Mutating a nanobody against an actinomycete phosphopantetheine-binding protein

The target is a phosphopantetheine-binding protein from Actinomycetes, or possibly one domain of it. The site is a mostly helical surface, with a hydrophobic patch bordered by charged side chains, and the binder is a nanobody (VHH).

Target sequence: MALEQDDQLRALWREVLGPDADPAAGFINSGGDSFKAVLLATRVFETTGRDLDYLDVLEADGLDALRALVARTAPRG

Starting nanobody sequence: QVQLVESGGGSVQAGGSLRLSCAASGTISSIRVFGWFRQAPGKEREGVAALIVKYGRTYYADSVKGRFTVSLDNAKNTVYLQMNSLKPEDTALYYCAAFALEPLSDGGLRLYVYWGQGTQVTVSA

The two are predicted to dock like this:
Amino acid sequence: MALEQDDQLRALWREVLGPDADPAAGFINSGGDSFKAVLLATRVFETTGRDLDYLDVLEADGLDALRALVARTAPRG
Amino acid sequence: QVQLVESGGGSVQAGGSLRLSCAASGTISSIRVFGWFRQAPGKEREGVAALIVKYGRTYYADSVKGRFTVSLDNAKNTVYLQMNSLKPEDTALYYCAAFALEPLSDGGLRLYVYWGQGTQVTVSA
Repeated sequence: MALEQDDQLRALWREVLGPDADPAAGFINSGGDSFKAVLLATRVFETTGRDLDYLDVLEADGLDALRALVARTAPRG
Repeated sequence: QVQLVESGGGSVQAGGSLRLSCAASGTISSIRVFGWFRQAPGKEREGVAALIVKYGRTYYADSVKGRFTVSLDNAKNTVYLQMNSLKPEDTALYYCAAFALEPLSDGGLRLYVYWGQGTQVTVSA
């Protein structure tokens, strides 16, 4: 995964969950909900072209899990 | 800053229909997602329907799919929830929410969630 993309995903995680969100904590544990997951998936698509399933975002166990989701999701062109 | 004003709640018989409205004002250009939530007595608040403003894509809870429709009138900055084939289990206080991304001084964005006051929907058997 490109270093700039990792920085972008961290920025999006903080954008939706707040600057104090623990990247090792899960999305739900950080105050996420289904509609915040919809928003984050949309922002990831706008930034990377990767169309994530928002339910997978909702269940992500941290920022590294989000990175893994992005890495295994082909760009939608 | 976003203000949301809901209307359209009321009482209907099972099988009936209602249309909820949510008028948005203030910094409405920052709104990315409109959501409808509901809270029934003794239950946690749950998401019902969401609309992504930029793309018009919609999402629904399984319990309301095919019966509820969320829509946006951009000219009026008003979000609607059309509720058809209502059931007693749809009885709840319904809330409109706006998920806004607002700029920070460093060039980043921050999510702010704004809520309406809620409007009661009561469906009798």

All structures and outcomes here are computed predictions, and none has been checked by experiment. Residues are numbered sequentially along each chain, not by an antibody scheme.

In the starting model, binder framework F37 and CDR2 A50 lie against target F35. CDR2 also covers target V38, T42 and Y54 and forms salt bridges with E46 and D51. CDR1 rests on target L39, while CDR3 spans target E15, V16, P19, F35, K36, L39 and R43. This nanobody is the first working design. Each new design is made from the working design and compared with it.

K54F, in CDR2, lowers predicted affinity. The lysine forms a salt bridge with target E46, whereas the phenylalanine finds no lasting contact. Neighbouring binder Y55 loses its hydrogen bond to E46 and gains contact with target F45. Binder R32 now pairs with E46, but also comes close to the like charge of target R43. The new arrangement apparently does not repay the loss of the original polar contacts, and K54 stays.

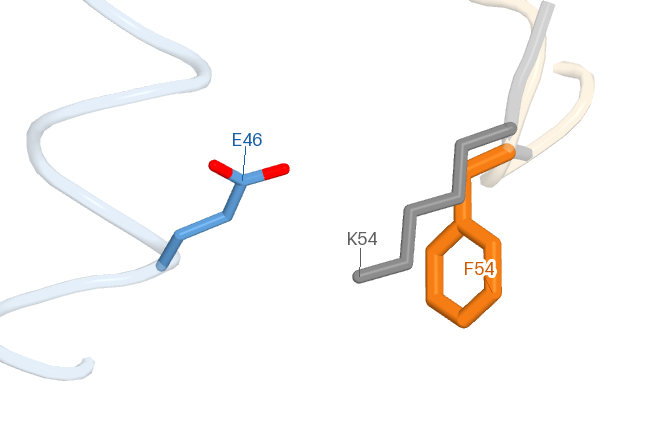
K54F beside target E46, with the old side chain in gray, the new one in orange and the target residue in blue. Each close-up shows one of several predicted models, with close polar atoms joined by dashes; some don't hold up in repeat predictions, and the text doesn't count them.

Y55N, at the next CDR2 position, is predicted to impair binding severely. The tyrosine lies against target T42 and E46 and hydrogen bonds to E46. With asparagine, the model cannot place the nanobody reliably. Asparagine can form hydrogen bonds too, but it probably lacks the reach and broad surface that let tyrosine serve both purposes.

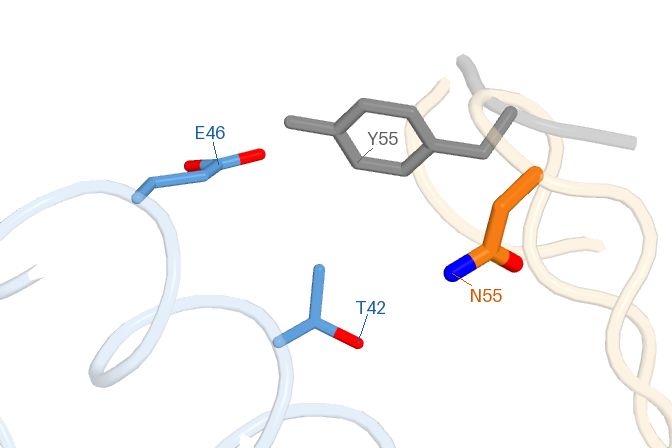
Y55N with target T42 and E46.

The CDR3 pair L101N/L109V gives much lower predicted affinity. In the working design, binder L101 touches target E15, L39 and R43, and binder L109 also leans on E15. Glutamate and arginine have carbon stems beneath their charged tips, which a leucine can cover. The double mutant has no dependable binding geometry. Loss of nonpolar surface is a plausible cause, but the effect cannot be divided between the two mutations.

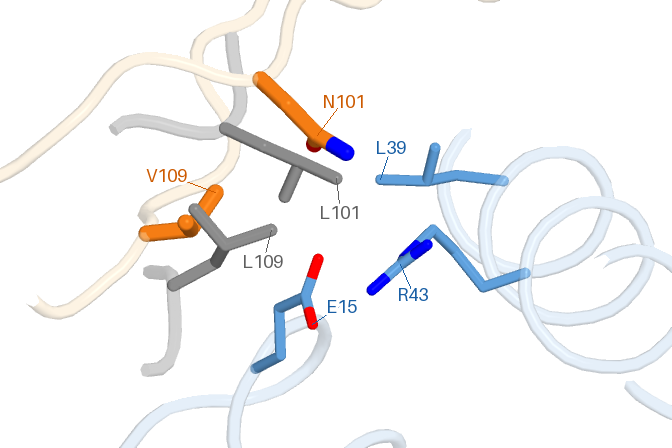
L101N/L109V with target E15, L39 and R43.

L101K on its own is predicted to be strongly deleterious. A lysine might in principle pair with target E15, but the leucine it replaces also lies against hydrophobic L39 and positively charged R43 of the target. The mutant's placement is too uncertain to give new contacts. The likely lesson is that a nearby acid does not make this leucine's niche suitable for a charge.

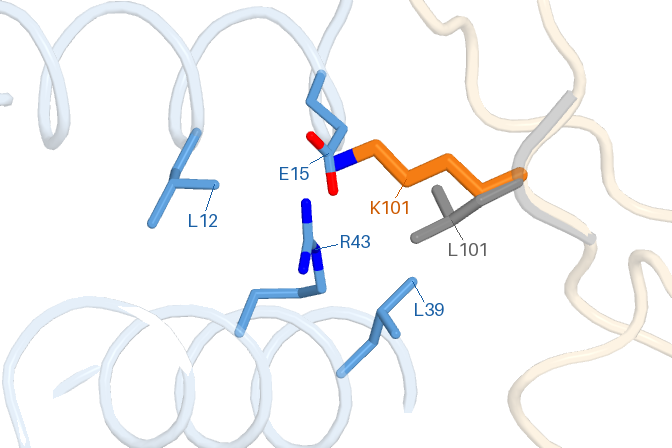
L101K laid onto the working design's pose, with target L12, E15, L39 and R43.

With V113D, further along CDR3, predicted affinity is far lower. The valine only grazes target K36, and although aspartate offers the complementary charge, no reliable complex emerges. So slight a contact does not explain so large a loss. The aspartate may be costly to shield from water, or may disturb the shape of CDR3.

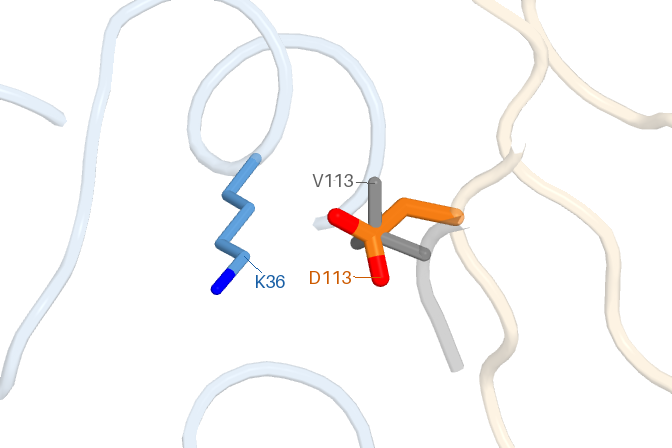
V113D with target K36.

L109R, also in CDR3, is predicted to impair binding greatly. The arginine rests on target E15 as the leucine does, but forms no salt bridge with it, and its charge ends up near target R43. Repulsion without a compensating ion pair is the simplest reading.

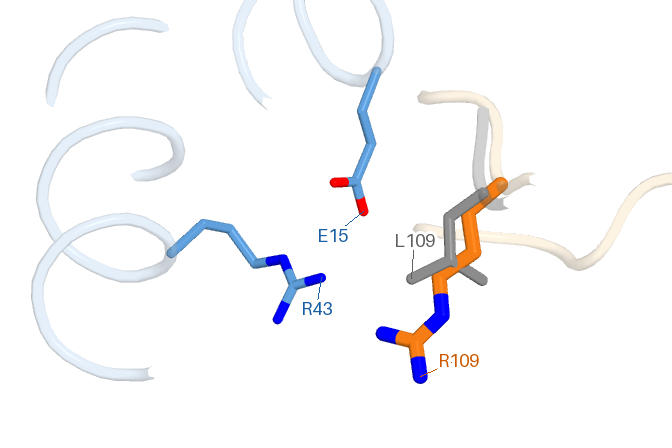
L109R with target E15 and R43.

Back in CDR2, Y59N lowers predicted affinity sharply. Binder Y59 lies against target V38 and Y54, and the asparagine variant cannot be positioned with confidence. A short amide presumably cannot cover these aliphatic and aromatic side chains as a ring does.

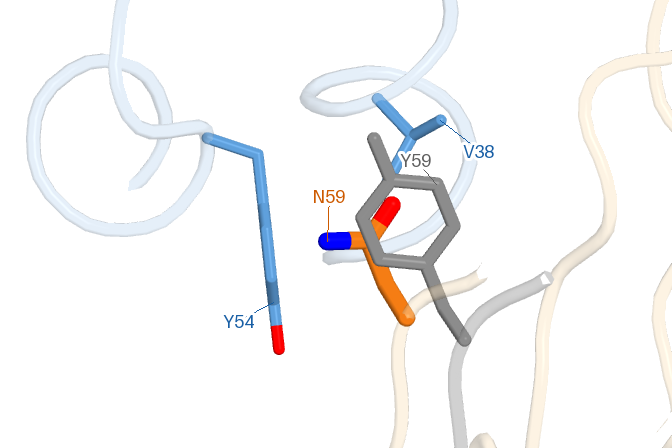
Y59N with target V38 and Y54.

The CDR3 mutation L109I is predicted to be deleterious, though less so than arginine at this position. Isoleucine preserves the contact with target E15, but elsewhere in the loop binder F99 loses contact with target K36. Moving the side-chain branch closer to the backbone may alter how CDR3 sits, even with size and hydrophobicity conserved.

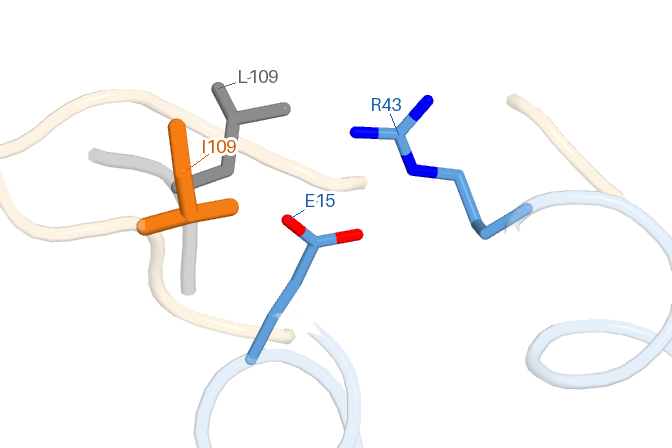
L109I with target E15 and R43.

For R32L, in CDR1, predicted affinity is much lower. Both arginine and leucine touch target L39, so the hydrophobic replacement gains no new partner. Elsewhere, binder Y55 picks up target F45 and binder R110 loses target P19. These shifts do not readily account for the size of the drop.

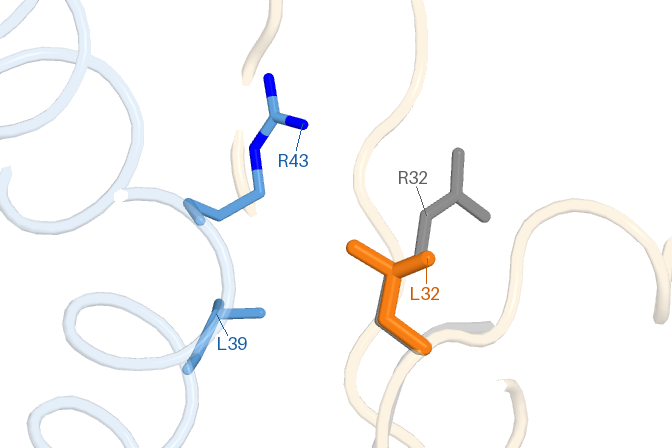
R32L with target L39 and R43.

Y59F/L111W, spanning CDR2 and CDR3, is predicted to be highly deleterious. Binder L111 fits among target V16, K36 and L39, and its backbone hydrogen bonds to the backbone of target E15. Binder Y59 covers target V38 and Y54. The mutant yields no trustworthy arrangement of the two proteins. Tryptophan may be too large for the leucine's space, but removal of the tyrosine hydroxyl is not tested separately and could contribute.

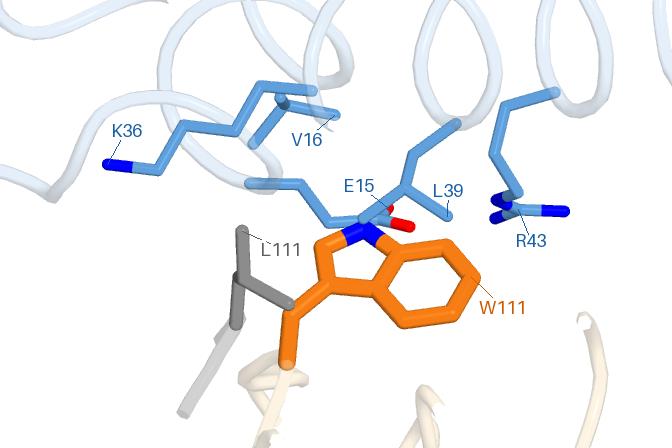
L111W with target E15, V16, K36, L39 and R43.

L101Q/L111P, both in CDR3, is predicted to impair binding severely. Both leucines touch target L39, and without them the model settles on no clear pose. Glutamine brings a polar group to that patch, while proline restricts the backbone and lacks an amide hydrogen, which could disrupt the backbone bond from binder 111 to target E15. Either or both may be responsible. The starting nanobody remains the working design.

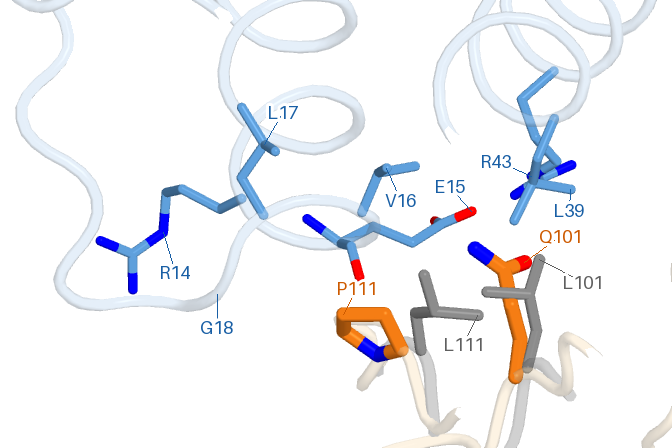
L101Q/L111P laid onto the working design's pose, with target R14 through G18, L39 and R43.

F99Y/R110Q, also within CDR3, is predicted to improve binding. Binder Y99 keeps the phenylalanine's contacts with target F35 and K36 and adds a hydrogen bond to target D33. At binder 110, the arginine's contact with target P19 gives way to a hydrogen bond from glutamine to the backbone of target E15. Binder R32 comes near the like charge of target R43, a cost that appears tolerable. Adding polar contacts while preserving the ring may explain the gain, though neither mutation can be credited alone. Both enter the working design.

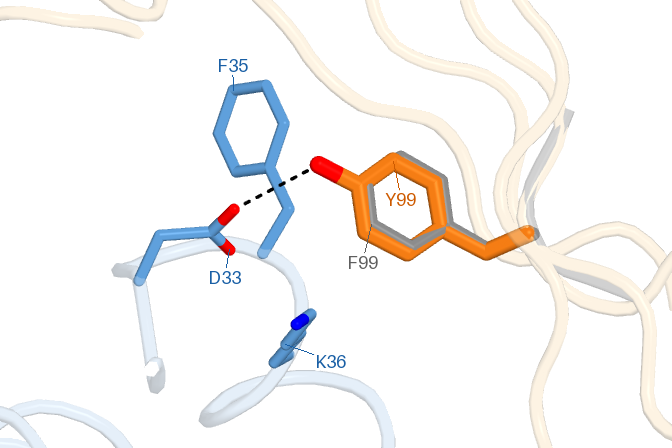
F99Y with target D33, F35 and K36.

V33Y, in CDR1, makes predicted affinity far lower. The valine touches target L39, while the tyrosine reaches target F35 and V38 instead. Binder R32 and L101 both lose their contact with L39, and binder Y99 loses its hydrogen bond to target D33. The rigid ring may be gaining its own contacts by displacing its neighbours. The mutation is not kept.

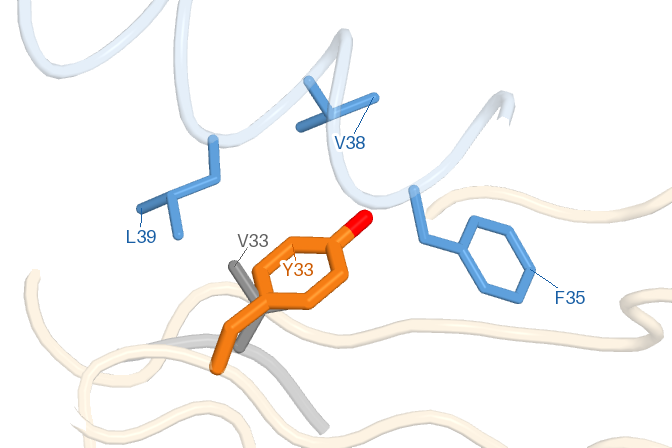
V33Y with target F35, V38 and L39.

L101A, in CDR3, is predicted to be strongly deleterious. Alanine removes most of the side chain that meets target E15, L39 and R43, and the modelled complex becomes unreliable. Because alanine adds neither charge nor a polar group, this suggests that the position needs nonpolar bulk. That reading also fits the lysine variant and the double mutants containing asparagine or glutamine here.

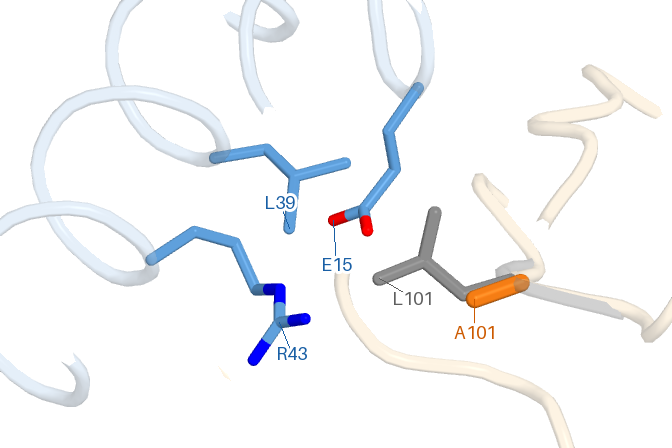
L101A laid onto the working design's pose, with target E15, L39 and R43.

With V33M, in CDR1, predicted affinity is higher. Like tyrosine, methionine exchanges the valine's contact with target L39 for target F35 and V38. Binder R32 again loses L39, Y99 loses its bond to target D33, and binder K54 loses its salt bridge with target E46. A slender, flexible chain may fit the hydrophobic patch without the crowding of a ring. The result also suggests that neither lost polar contact is essential. M33 joins Y99 and Q110 in the working design.

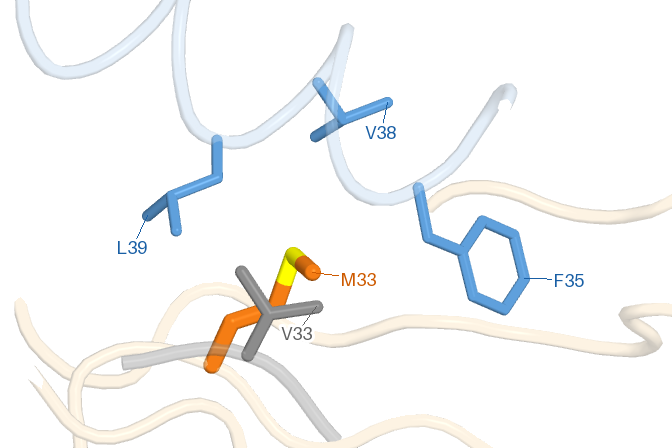
V33M with target F35, V38 and L39.

L111V, in CDR3, is predicted to impair binding. Valine keeps the backbone hydrogen bond to target E15 and the contacts with target V16 and L39, and now also rests on E15, but it no longer reaches K36. Binder Y99 shifts from target F35 to L39, and binder R32 moves away from target R43. Despite that relief of like charges, the shorter side chain seems to fill the space less well, so L111 stays.

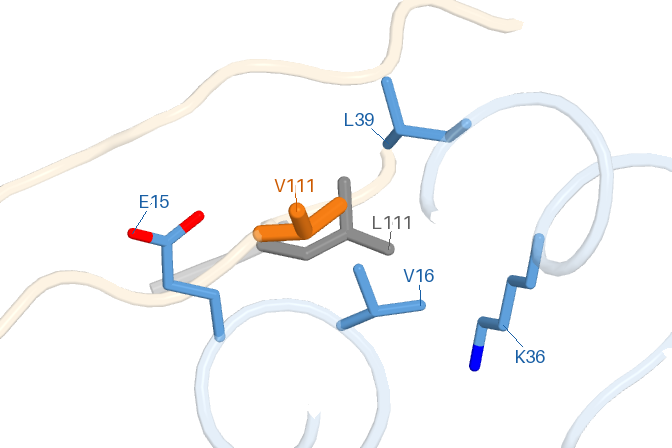
L111V with target E15, V16, K36 and L39.

M33R, in CDR1, gives much lower predicted affinity. The methionine lies on target F35 and V38, whereas the arginine variant has no well-defined placement. Arginine is also long and flexible, but it would bring a positive charge onto a hydrophobic patch near target R43. Taken with valine and tyrosine, this points to a preference for reach, flexibility and nonpolar character together.

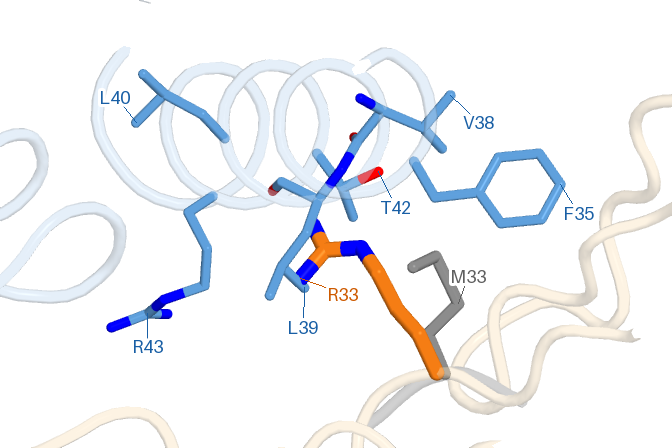
M33R laid onto the working design's pose, with target F35, V38, L39, L40, T42 and R43.

V113I, in CDR3, is predicted to be beneficial. Isoleucine, like valine, only brushes target K36, so the contacts do not explain the gain. A somewhat larger hydrophobic side chain may support the loop itself, which would also fit the loss predicted for aspartate. I113 is carried forward.

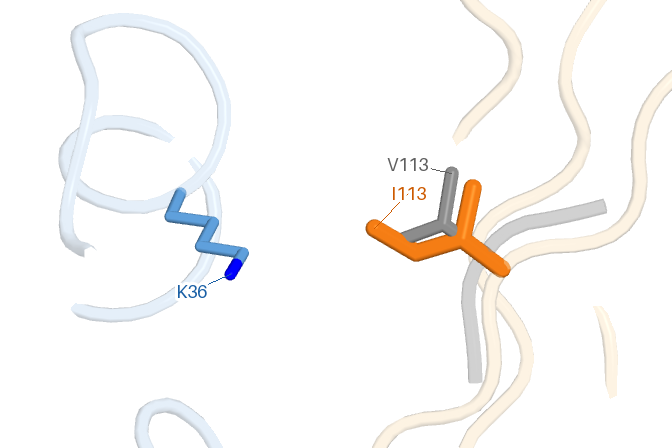
V113I with target K36.

The best design overall is V33M/F99Y/R110Q/V113I. Its predicted affinity is far higher than that of the starting nanobody, and its interface is modelled with confidence.

Final nanobody sequence: QVQLVESGGGSVQAGGSLRLSCAASGTISSIRMFGWFRQAPGKEREGVAALIVKYGRTYYADSVKGRFTVSLDNAKNTVYLQMNSLKPEDTALYYCAAYALEPLSDGGLQLYIYWGQGTQVTVSA

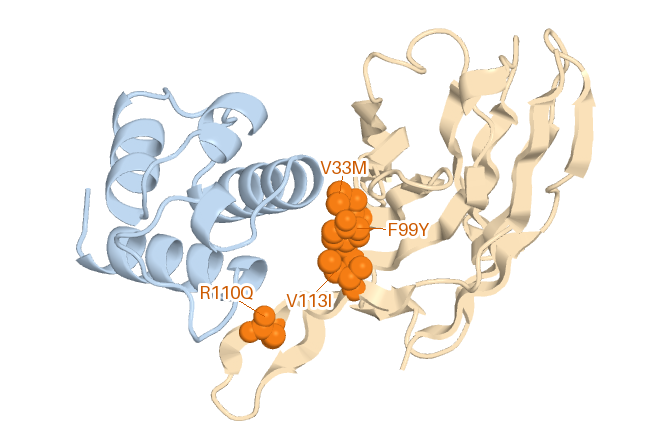
The whole final complex, with the target in pale blue, the binder in pale orange and the side chains changed by V33M/F99Y/R110Q/V113I as orange spheres.

The predictions favor a binder that covers target F35 and V38 with well-fitted hydrophobic side chains. Binder M33, F37, A50 and Y99 surround F35, while M33, I52 and Y59 meet V38. At binder 33, flexible methionine is preferred to shorter valine, and a bulky ring or a positive charge is strongly disfavored. CDR2 does best with its tyrosines: Y59 reaches target Y54, and Y55 covers target T42, F45 and E46 while hydrogen bonding to E46. Binder R57 keeps a salt bridge with target D51, though its contribution is untested.

In CDR3, the predictions favor leucine at 101 against target E15 and R43, at 109 against E15, and at 111 among target V16, K36 and L39. The backbone of target E15 offers hydrogen bonds to both the binder's L111 backbone and Q110, the latter favored together with Y99. Isoleucine is the best residue tried at binder 113.

The changes to avoid, by these predictions, are shrinking or reshaping the CDR3 leucines, trading the CDR2 tyrosines for small polar residues, and placing charges at binder 101, 109 or 113 merely because an opposite charge lies nearby. Nor is hydrophobicity favored everywhere: binder R32 and K54 both fare better than the nonpolar replacements tried.